How does an antibody grip a surface that mixes exposed charges with greasy side chains? This site, on a bacterial pyridoxamine 5'-phosphate oxidase family protein, sets an acidic loop beside a helix bearing both charged and nonpolar residues. Covering it means displacing water from groups that may need new partners.

Target sequence: MLSEAVKNLLNEQLWYIATFSDEPNAVPVGFKMVSDDEKLIVGDVFMETTAKNIQATGKAAVSVCNPATSEGYQIKGSAEYLSEGPVVDMLKKVAAEKFGGALAAKGAVVITPEKVIVTTPGPDNKKEL

Starting antibody Fv: VH: QVQLQESGPGLVAPSQSLSITCTVSGFLLIHNAVNWVRQPPGKGLEWLGMIRIGGETDYNSALKSRLSISKDNSKSQVFLKMNSLHTDDTARYYCARQAFGIMDYWGQGTTVTVSS VL: DIVLTQSPASLSASVGETVTITCRASGNVGYKLAWYQQKQGKSPQLLVYYVDNLADGVPSRFSGSGSGTQYSLKINSLQPDDFGSYYCQHSYIPPYTFGGGTKLEIK

Backbone model:
Amino acid sequence: MLSEAVKNLLNEQLWYIATFSDEPNAVPVGFKMVSDDEKLIVGDVFMETTAKNIQATGKAAVSVCNPATSEGYQIKGSAEYLSEGPVVDMLKKVAAEKFGGALAAKGAVVITPEKVIVTTPGPDNKKEL
Amino acid sequence: QVQLQESGPGLVAPSQSLSITCTVSGFLLIHNAVNWVRQPPGKGLEWLGMIRIGGETDYNSALKSRLSISKDNSKSQVFLKMNSLHTDDTARYYCARQAFGIMDYWGQGTTVTVSS
Amino acid sequence: DIVLTQSPASLSASVGETVTITCRASGNVGYKLAWYQQKQGKSPQLLVYYVDNLADGVPSRFSGSGSGTQYSLKINSLQPDDFGSYYCQHSYIPPYTFGGGTKLEIK
């Protein structure tokens, strides 16, 4: 599902997560990673609306872009919110390793990619991968 | 709940090919990767490879030239193929569901004996 | 490839004793280290994940520890049901690998 180019950009750049219920919501997220299973994981430190929307609709999109090159993708998929279990335990390990324990995830958003859309300007723009 | 079940040929001659099917239930193959692991009689566990949700694969370095893992998402089946069998390939073969690097559910395994 | 070296390869202990099994990695595997238990004639089962998290249903007499390249599994108050084989496994970078195993026999 995710090419190396897409994974590299996801690892390098900030993500913007879009969700909805009654209205759209879009926020930046920095506590994020791509799993070995090619799922998109976001640590919940301060979420309110994003978590509620996912619990209501089970859907999310991530927009990622390199502002220097304009390389970009939109990843759409199913989403779930988890307040415990292996993914939350994993985020606690990541926080300890990368942030010295300064961030405490109270939960996780897990996005299973279903569509990857090129947003890079040019001949491949809007192509579904 | 989550279940995995391996089905294989039992007895196979050397130099032939092995095909094993892992049938899963209680989860979708578009949500979890699946690993293959084998265990020769009286020996330890050996990781063979995995197939990810998008169909990408990784293999044991020593066996890579002889292994192929594929799946059919709609049938909930994962396939292991191994070519050019040796008697050393006699083992119990397992499939296991992966979640975030963890093999949390295992099949019962199927024994394959490679013998003339 | 990262190689996992378990020790001891086998050990015998009495019910009620405490045992420790070690797993040394040839390269850093961080938190991506798990332990599996295999009772005789059965499939492996997840015991500990991410170094020190017990899988559901695993008694608290089991504990995992370690970091970097050095990891341990400790079993306090050994019970008859604990006999079998134990394997460490990393999921840091493919290919994944298992340790050689430790066979635990109860006296």
């Amino acid at each position: 599902m995710l090419s190396e180019a897409v994974k590299n950009l996801l690892n390098e750049q900030l993500w913007y997560i879009a969700t909805f219920s009654d209205e759209p919501n879009a926020v930046p997220v920095g506590f994020k990673m791509v799993s070995d299973d090619e799922k998109l994981i976001v640590g919940d430190v301060f979420m309110e609306t994003t978590a509620k929307n996912i619990q209501a609709t089970g859907k999310a999109a991530v927009s990622v872009c390199n502002p220097a090159t304009s390389e970009g993708y939109q990843i759409k998929g199913s989403a779930e919110y988890l307040s415990e279990g292996p993914v939350v335990d994993m985020l606690k390990k990541v926080a300890a390793e990368k942030f010295g324990g300064a961030l405490a995830a109270k939960g996780a958003v897990v996005i299973t990619p279903e569509k990857v859309i090129v947003t890079t300007p040019g001949p491949d723009n809007k192509k579904e991968l | 709940q989550v279940q995995l079940q391996e089905s294989g040929p039992g007895l196979v001659a050397p130099s032939q090919s092995l095909s094993i099917t892992c049938t899963v239930s209680g989860f979708l193959l578009i949500h979890n990767a699946v690993n293959w692991v084998r265990q020769p009689p009286g020996k330890g566990l050996e990781w063979l490879g995995m197939i990810r949700i998008g169909g990408e694969t990784d293999y044991n370095s020593a066996l890579k030239s002889r292994l192929s893992i594929s799946k059919d998402n709609s049938k909930s089946q994962v396939f292991l193929k191994m070519n050019s069998l040796h008697t050393d390939d006699t083992a119990r073969y397992y499939c296991a569901r992966q979640a975030f690097g963890i093999m949390d559910y295992w099949g019962q395994g199927t024994t394959v004996t490679v013998s003339s | 490839d990262i190689v996992l070296t378990q020790s001891p390869a086998s050990l015998s202990a009495s019910v009620g004793e405490t045992v420790t099994i070690t797993c040394r990695a040839s390269g850093n595997v961080g938190y991506k280290l798990a332990w599996y238990q295999q009772k005789q004639g059965k499939s492996p089962q997840l015991l500990v994940y991410y170094v020190d998290n017990l899988a559901d249903g695993v008694p608290s007499r089991f504990s995992g520890s370690g970091s970097g390249t050095q990891y341990s599994l400790k079993i306090n108050s050994l019970q008859p049901d604990d006999f079998g084989s134990y394997y460490c496994q990393h999921s840091y970078i493919p290919p994944y690998t298992f340790g050689g195993g430790t066979k635990l026999e109860i006296k």

Heavy- and light-chain residues carry the prefixes H: and L:, target residues carry none, and numbering is sequential along each chain. Every structure, gain, loss and tie here is computed, not measured. Each design adds one mutation to the reference, the best design so far, and is compared with it.

Problem: What follows from I to T at position L:93, in CDR-L3?

Solution: Predicted affinity is essentially unchanged. Neither side chain makes steady contact with the target, so the added polarity probably has little to act on. The starting design remains the reference.

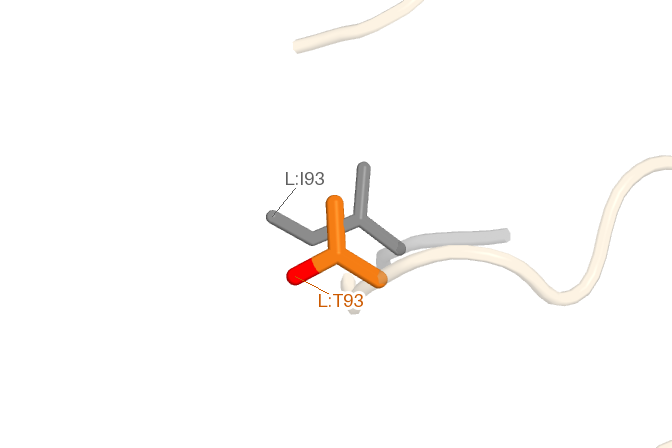
I to T at L:93, with no target residue near enough to draw; close-ups show old side chains in gray, new ones in orange and target residues in blue. Each close-up shows one of several predicted models, with close polar atoms joined by dashes; the description keeps to bonds found in a majority of the models.

Problem: How does Y to R at position L:31, in CDR-L1, fare?

Solution: Predicted affinity falls sharply. L:Y31 lies against M90, K93, V94 and E97 on the helix, whereas the mutant cannot be placed on the target with confidence. Arginine could in principle pair with E97, but the broad aromatic surface seems to matter more. Tyrosine stays.

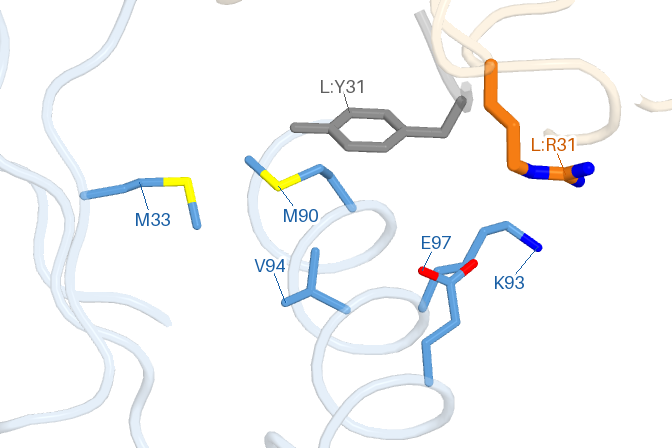
Y to R at L:31, with target M90, K93, V94 and E97.

Problem: What does Y to G at position L:49, in the framework, do?

Solution: By the model, this design is far less likely to bind. L:Y49 rests on P86 and D89 and hydrogen-bonds to D89. Glycine has no side chain for either job, which plausibly explains why no reliable bound structure emerges. The mutation is dropped.

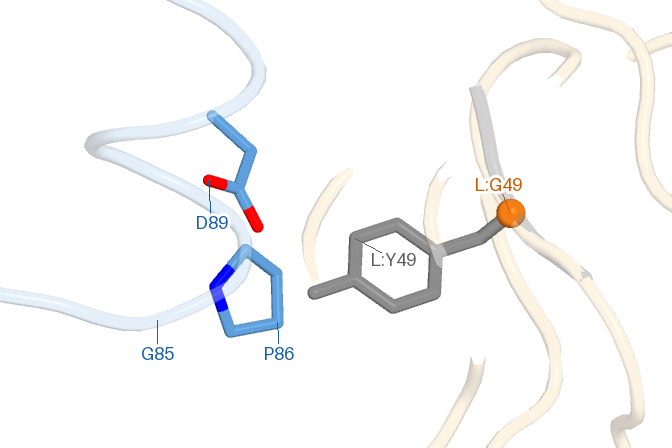
Y to G at L:49, overlaid on the earlier design's pose, with target G85, P86 and D89.

Problem: What comes of R to K at position H:52, in CDR-H2?

Solution: Predicted affinity rises, and this design becomes the reference. H:R52 hydrogen-bonds to the D36 backbone and leans on E38, while lysine keeps no steady contact. Elsewhere, L:N53 gains a hydrogen bond to D89, and H:E56 no longer sits near the like-charged E38. However, H:Q98 loses its hydrogen bond to D37 and H:H31 leaves T112. These mixed changes do not clearly explain the gain.

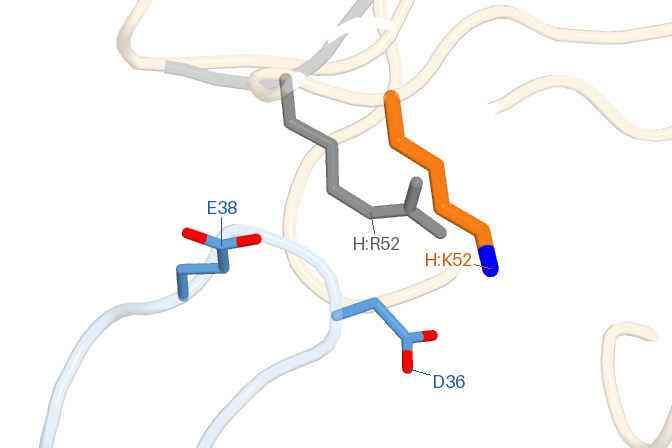
R to K at H:52, with target D36 and E38.

Problem: How does the model respond to Y to R at position L:50, in CDR-L2?

Solution: Binding becomes much less likely, by the model. L:Y50 covers P86, D89, M90 and K93, but with arginine the complex has no dependable arrangement. A flexible, charged chain is presumably a poor substitute for a flat ring here, despite the nearby D89. The reference stands.

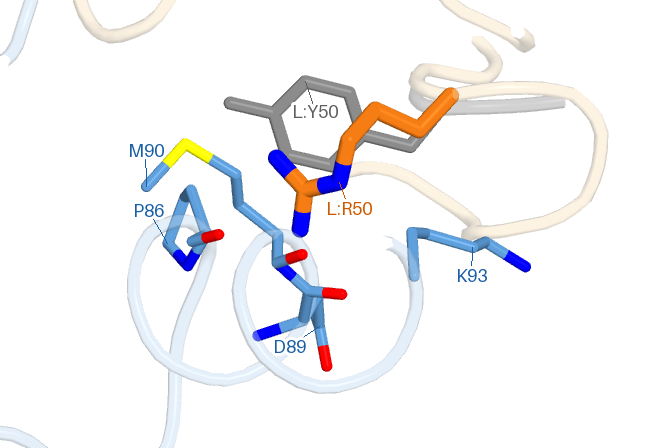
Y to R at L:50, overlaid on the earlier design's pose, with target P86, D89, M90 and K93.

Problem: What is the effect of I to V at position H:53, in CDR-H2?

Solution: Predicted affinity holds about level. Valine touches D37 and E38 just as isoleucine does, suggesting that the extra carbon is dispensable. A new backbone hydrogen bond between H:A33 and D37 brings no clear benefit, and isoleucine is retained.

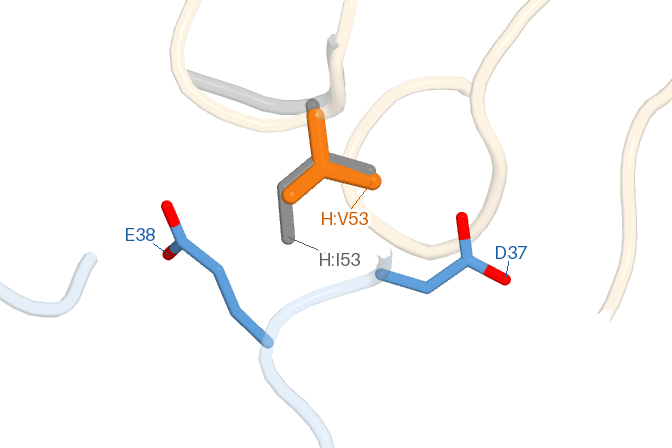
I to V at H:53, with target D37 and E38.

Problem: What happens with Y to F at position L:50?

Solution: The design is about as likely to bind as the reference, by the model. Phenylalanine preserves the packing on P86, D89, M90 and K93, and H:I102 picks up contact with P86. The ring, rather than the hydroxyl, appears to do the work. The reference keeps tyrosine.

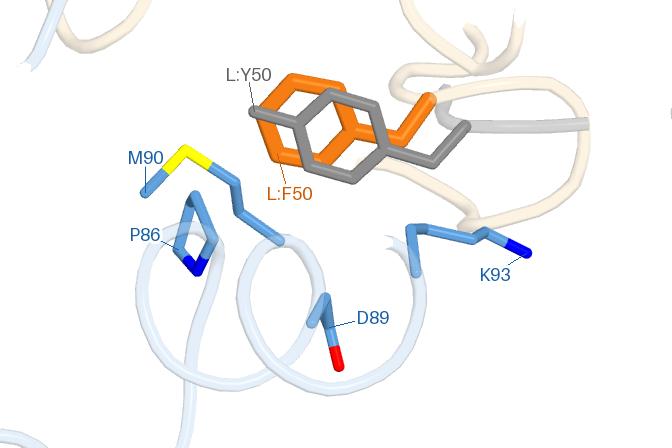
Y to F at L:50, with target P86, D89, M90 and K93.

Problem: Where does Y to D at position L:49 lead?

Solution: Predicted affinity falls steeply. Aspartate still touches D89, but gives up the hydrogen bond and the P86 contact while bringing negative charges together. L:Y50 and L:N53 also lose their contacts with D89. Repulsion probably compounds the loss of the ring, and the mutation is set aside.

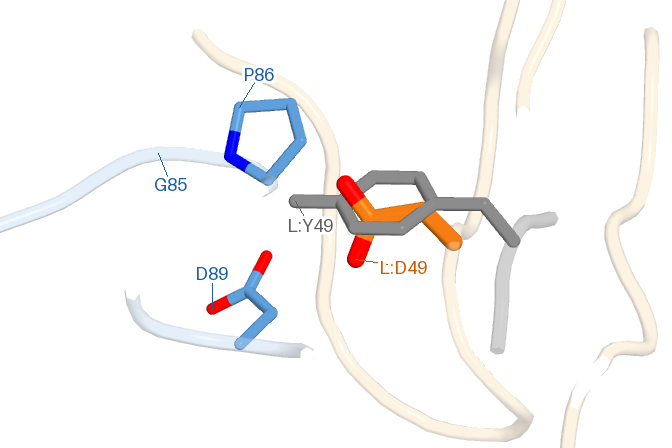
Y to D at L:49, with target G85, P86 and D89.

Problem: How does Y to W at position L:50 compare?

Solution: The model makes this design far less likely to bind. Tyrosine's fit across P86, D89, M90 and K93 gives way to an uncertain placement of the antibody. Since phenylalanine is tolerated, tryptophan's fused rings may be too large or awkwardly shaped for this spot. The reference is unchanged.

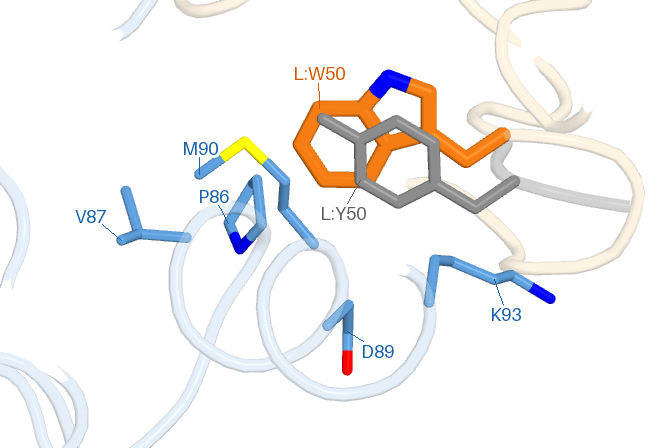
Y to W at L:50, with target P86, V87, D89, M90 and K93.

Problem: What results from Y to Q at position L:31?

Solution: Predicted affinity falls by a wide margin. Glutamine only grazes K93 and E97 and abandons M90 and V94. Elsewhere, L:Y50 and L:N53 lose D89, H:F100 loses S35, and like charges approach: H:K52 near K7, H:E56 near E38. As with arginine, a flexible polar chain seems unable to replace the ring, so tyrosine remains.

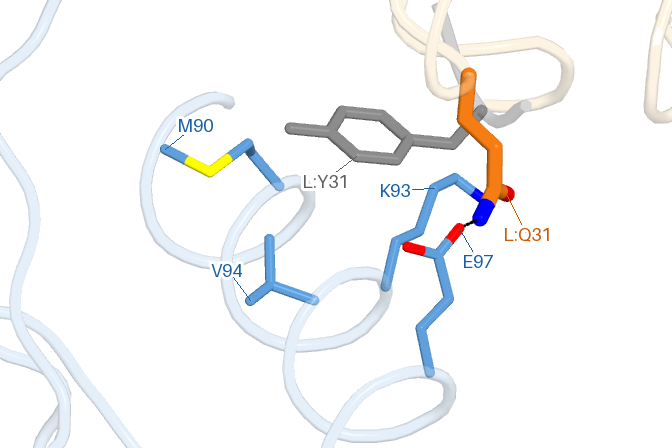
Y to Q at L:31, with target M90, K93, V94 and E97.

Problem: What about Y to L at position L:49?

Solution: There is a large fall in predicted affinity. Leucine keeps the P86 contact but neither packs against D89 nor hydrogen-bonds to it. L:N53 loses its bond to D89 too, and the same like-charge pairs appear on the heavy chain. Together with glycine and aspartate, this suggests that the position needs tyrosine's reach to both P86 and D89. Leucine is not kept.

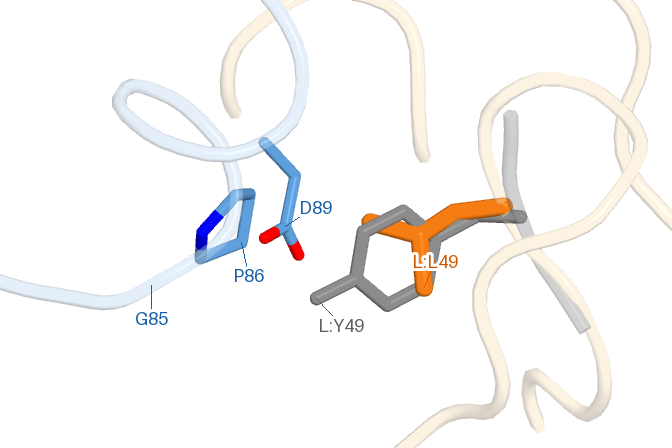
Y to L at L:49, with target G85, P86 and D89.

Problem: What does A to L at position H:33, in CDR-H1, bring?

Solution: This design is more likely to bind, by the model, and becomes the reference. Alanine hardly reaches D37, while leucine packs against it. The longer side chain probably fills a gap, showing how even an acidic residue can offer a packing surface.

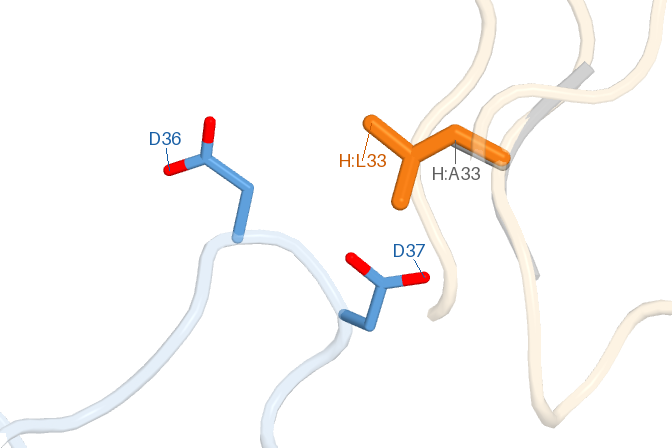
A to L at H:33, with target D36 and D37.

Problem: How does G to Y at position H:101, in CDR-H3, turn out?

Solution: Predicted affinity rises, and the mutation joins the reference. Glycine merely brushes D37. Tyrosine packs against D36 and M90, hydrogen-bonds to D36 through its own backbone, and also bonds to the D36 backbone. H:Q98 and the H:F100 backbone gain hydrogen bonds to D36 as well. The benefit plausibly comes from bridging loop and helix while supplying D36 with polar partners.

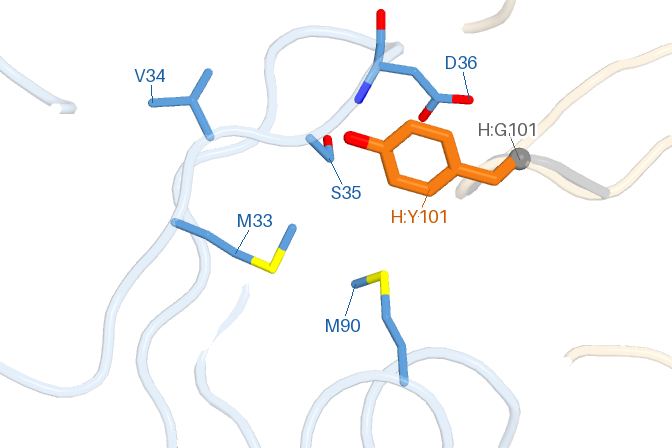
G to Y at H:101, with target S35, D36 and M90.

Problem: What follows from Y to R at position H:101?

Solution: Predicted affinity falls. Arginine keeps the hydrogen bond from its own backbone to D36, but loses the bond to the D36 backbone and the packing on D36 and M90. L:N53 also loses a hydrogen bond to K93. No salt bridge forms, so the positive charge apparently cannot make up for the ring. Tyrosine stays.

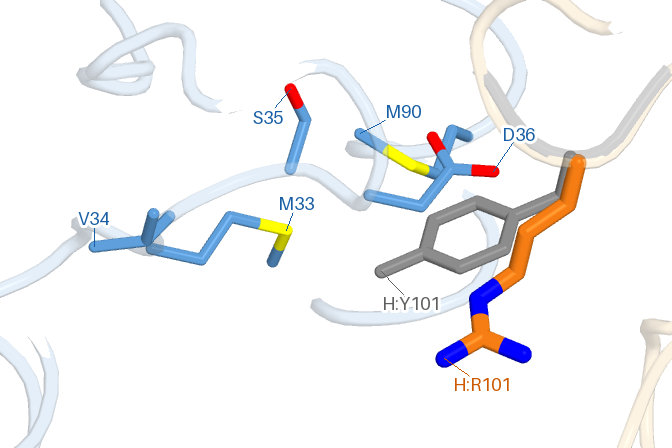
Y to R at H:101, with target S35, D36 and M90.

Problem: What does A to F at position H:99, in CDR-H3, do?

Solution: By the model, the design is less likely to bind. Alanine lightly touches D36 and D37, whereas phenylalanine packs on P86 and V87. Meanwhile, the H:F100 backbone loses its hydrogen bond to D36. The bulk may shift the loop at a cost greater than the new packing repays, and alanine is retained.

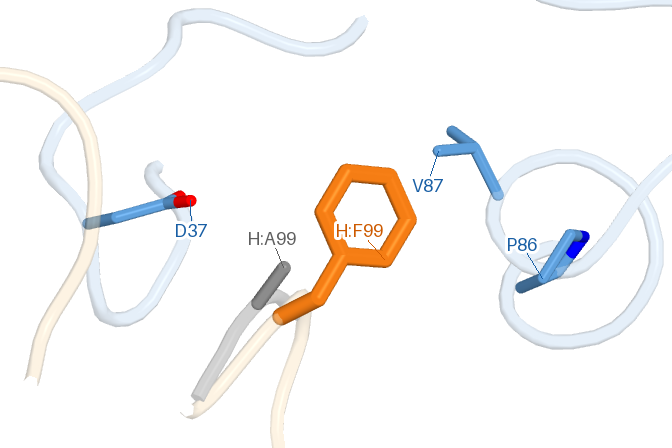
A to F at H:99, with target D37, P86 and V87.

The best design overall carries R to K at position H:52, A to L at position H:33 and G to Y at position H:101. Its predicted affinity is far above that of the start, and its interface is modelled with confidence.

Final sequence: VH: QVQLQESGPGLVAPSQSLSITCTVSGFLLIHNLVNWVRQPPGKGLEWLGMIKIGGETDYNSALKSRLSISKDNSKSQVFLKMNSLHTDDTARYYCARQAFYIMDYWGQGTTVTVSS VL: DIVLTQSPASLSASVGETVTITCRASGNVGYKLAWYQQKQGKSPQLLVYYVDNLADGVPSRFSGSGSGTQYSLKINSLQPDDFGSYYCQHSYIPPYTFGGGTKLEIK

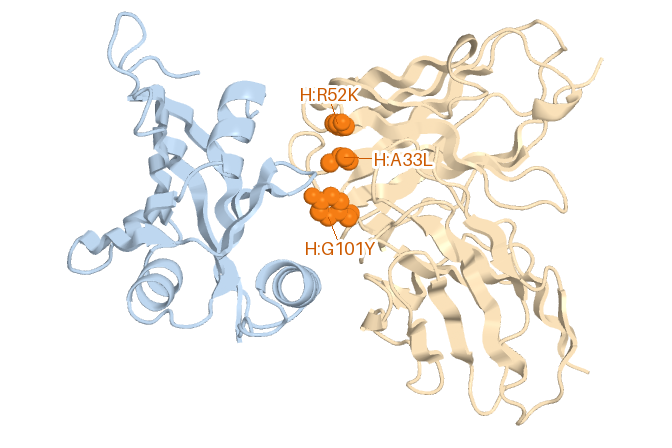
The final complex, with the target in pale blue, the binder in pale orange and the changed side chains as orange spheres.

The predictions favor aromatic rings along this target's helix: tyrosine at L:31 over M90, K93, V94 and E97, tyrosine at L:49 for P86 and D89, and tyrosine or phenylalanine at L:50. At the acidic loop, they favor leucine at H:33 against D37 and tyrosine at H:101 spanning D36 and M90, with CDR-H3 hydrogen bonds around D36. Lysine is preferred to arginine at H:52, for unclear reasons. H:F100, packed against S35, K39, I41 and V87, and the L:D52 salt bridge to K93 also support the modelled interface, though neither is tested by mutation.

The predictions argue against trading the tested rings for charged, flexible or aliphatic side chains, placing a negative charge beside D89, or putting tryptophan at L:50 or phenylalanine at H:99. Despite the site's many charges, the model mostly rewards well-fitted packing supported by hydrogen bonds.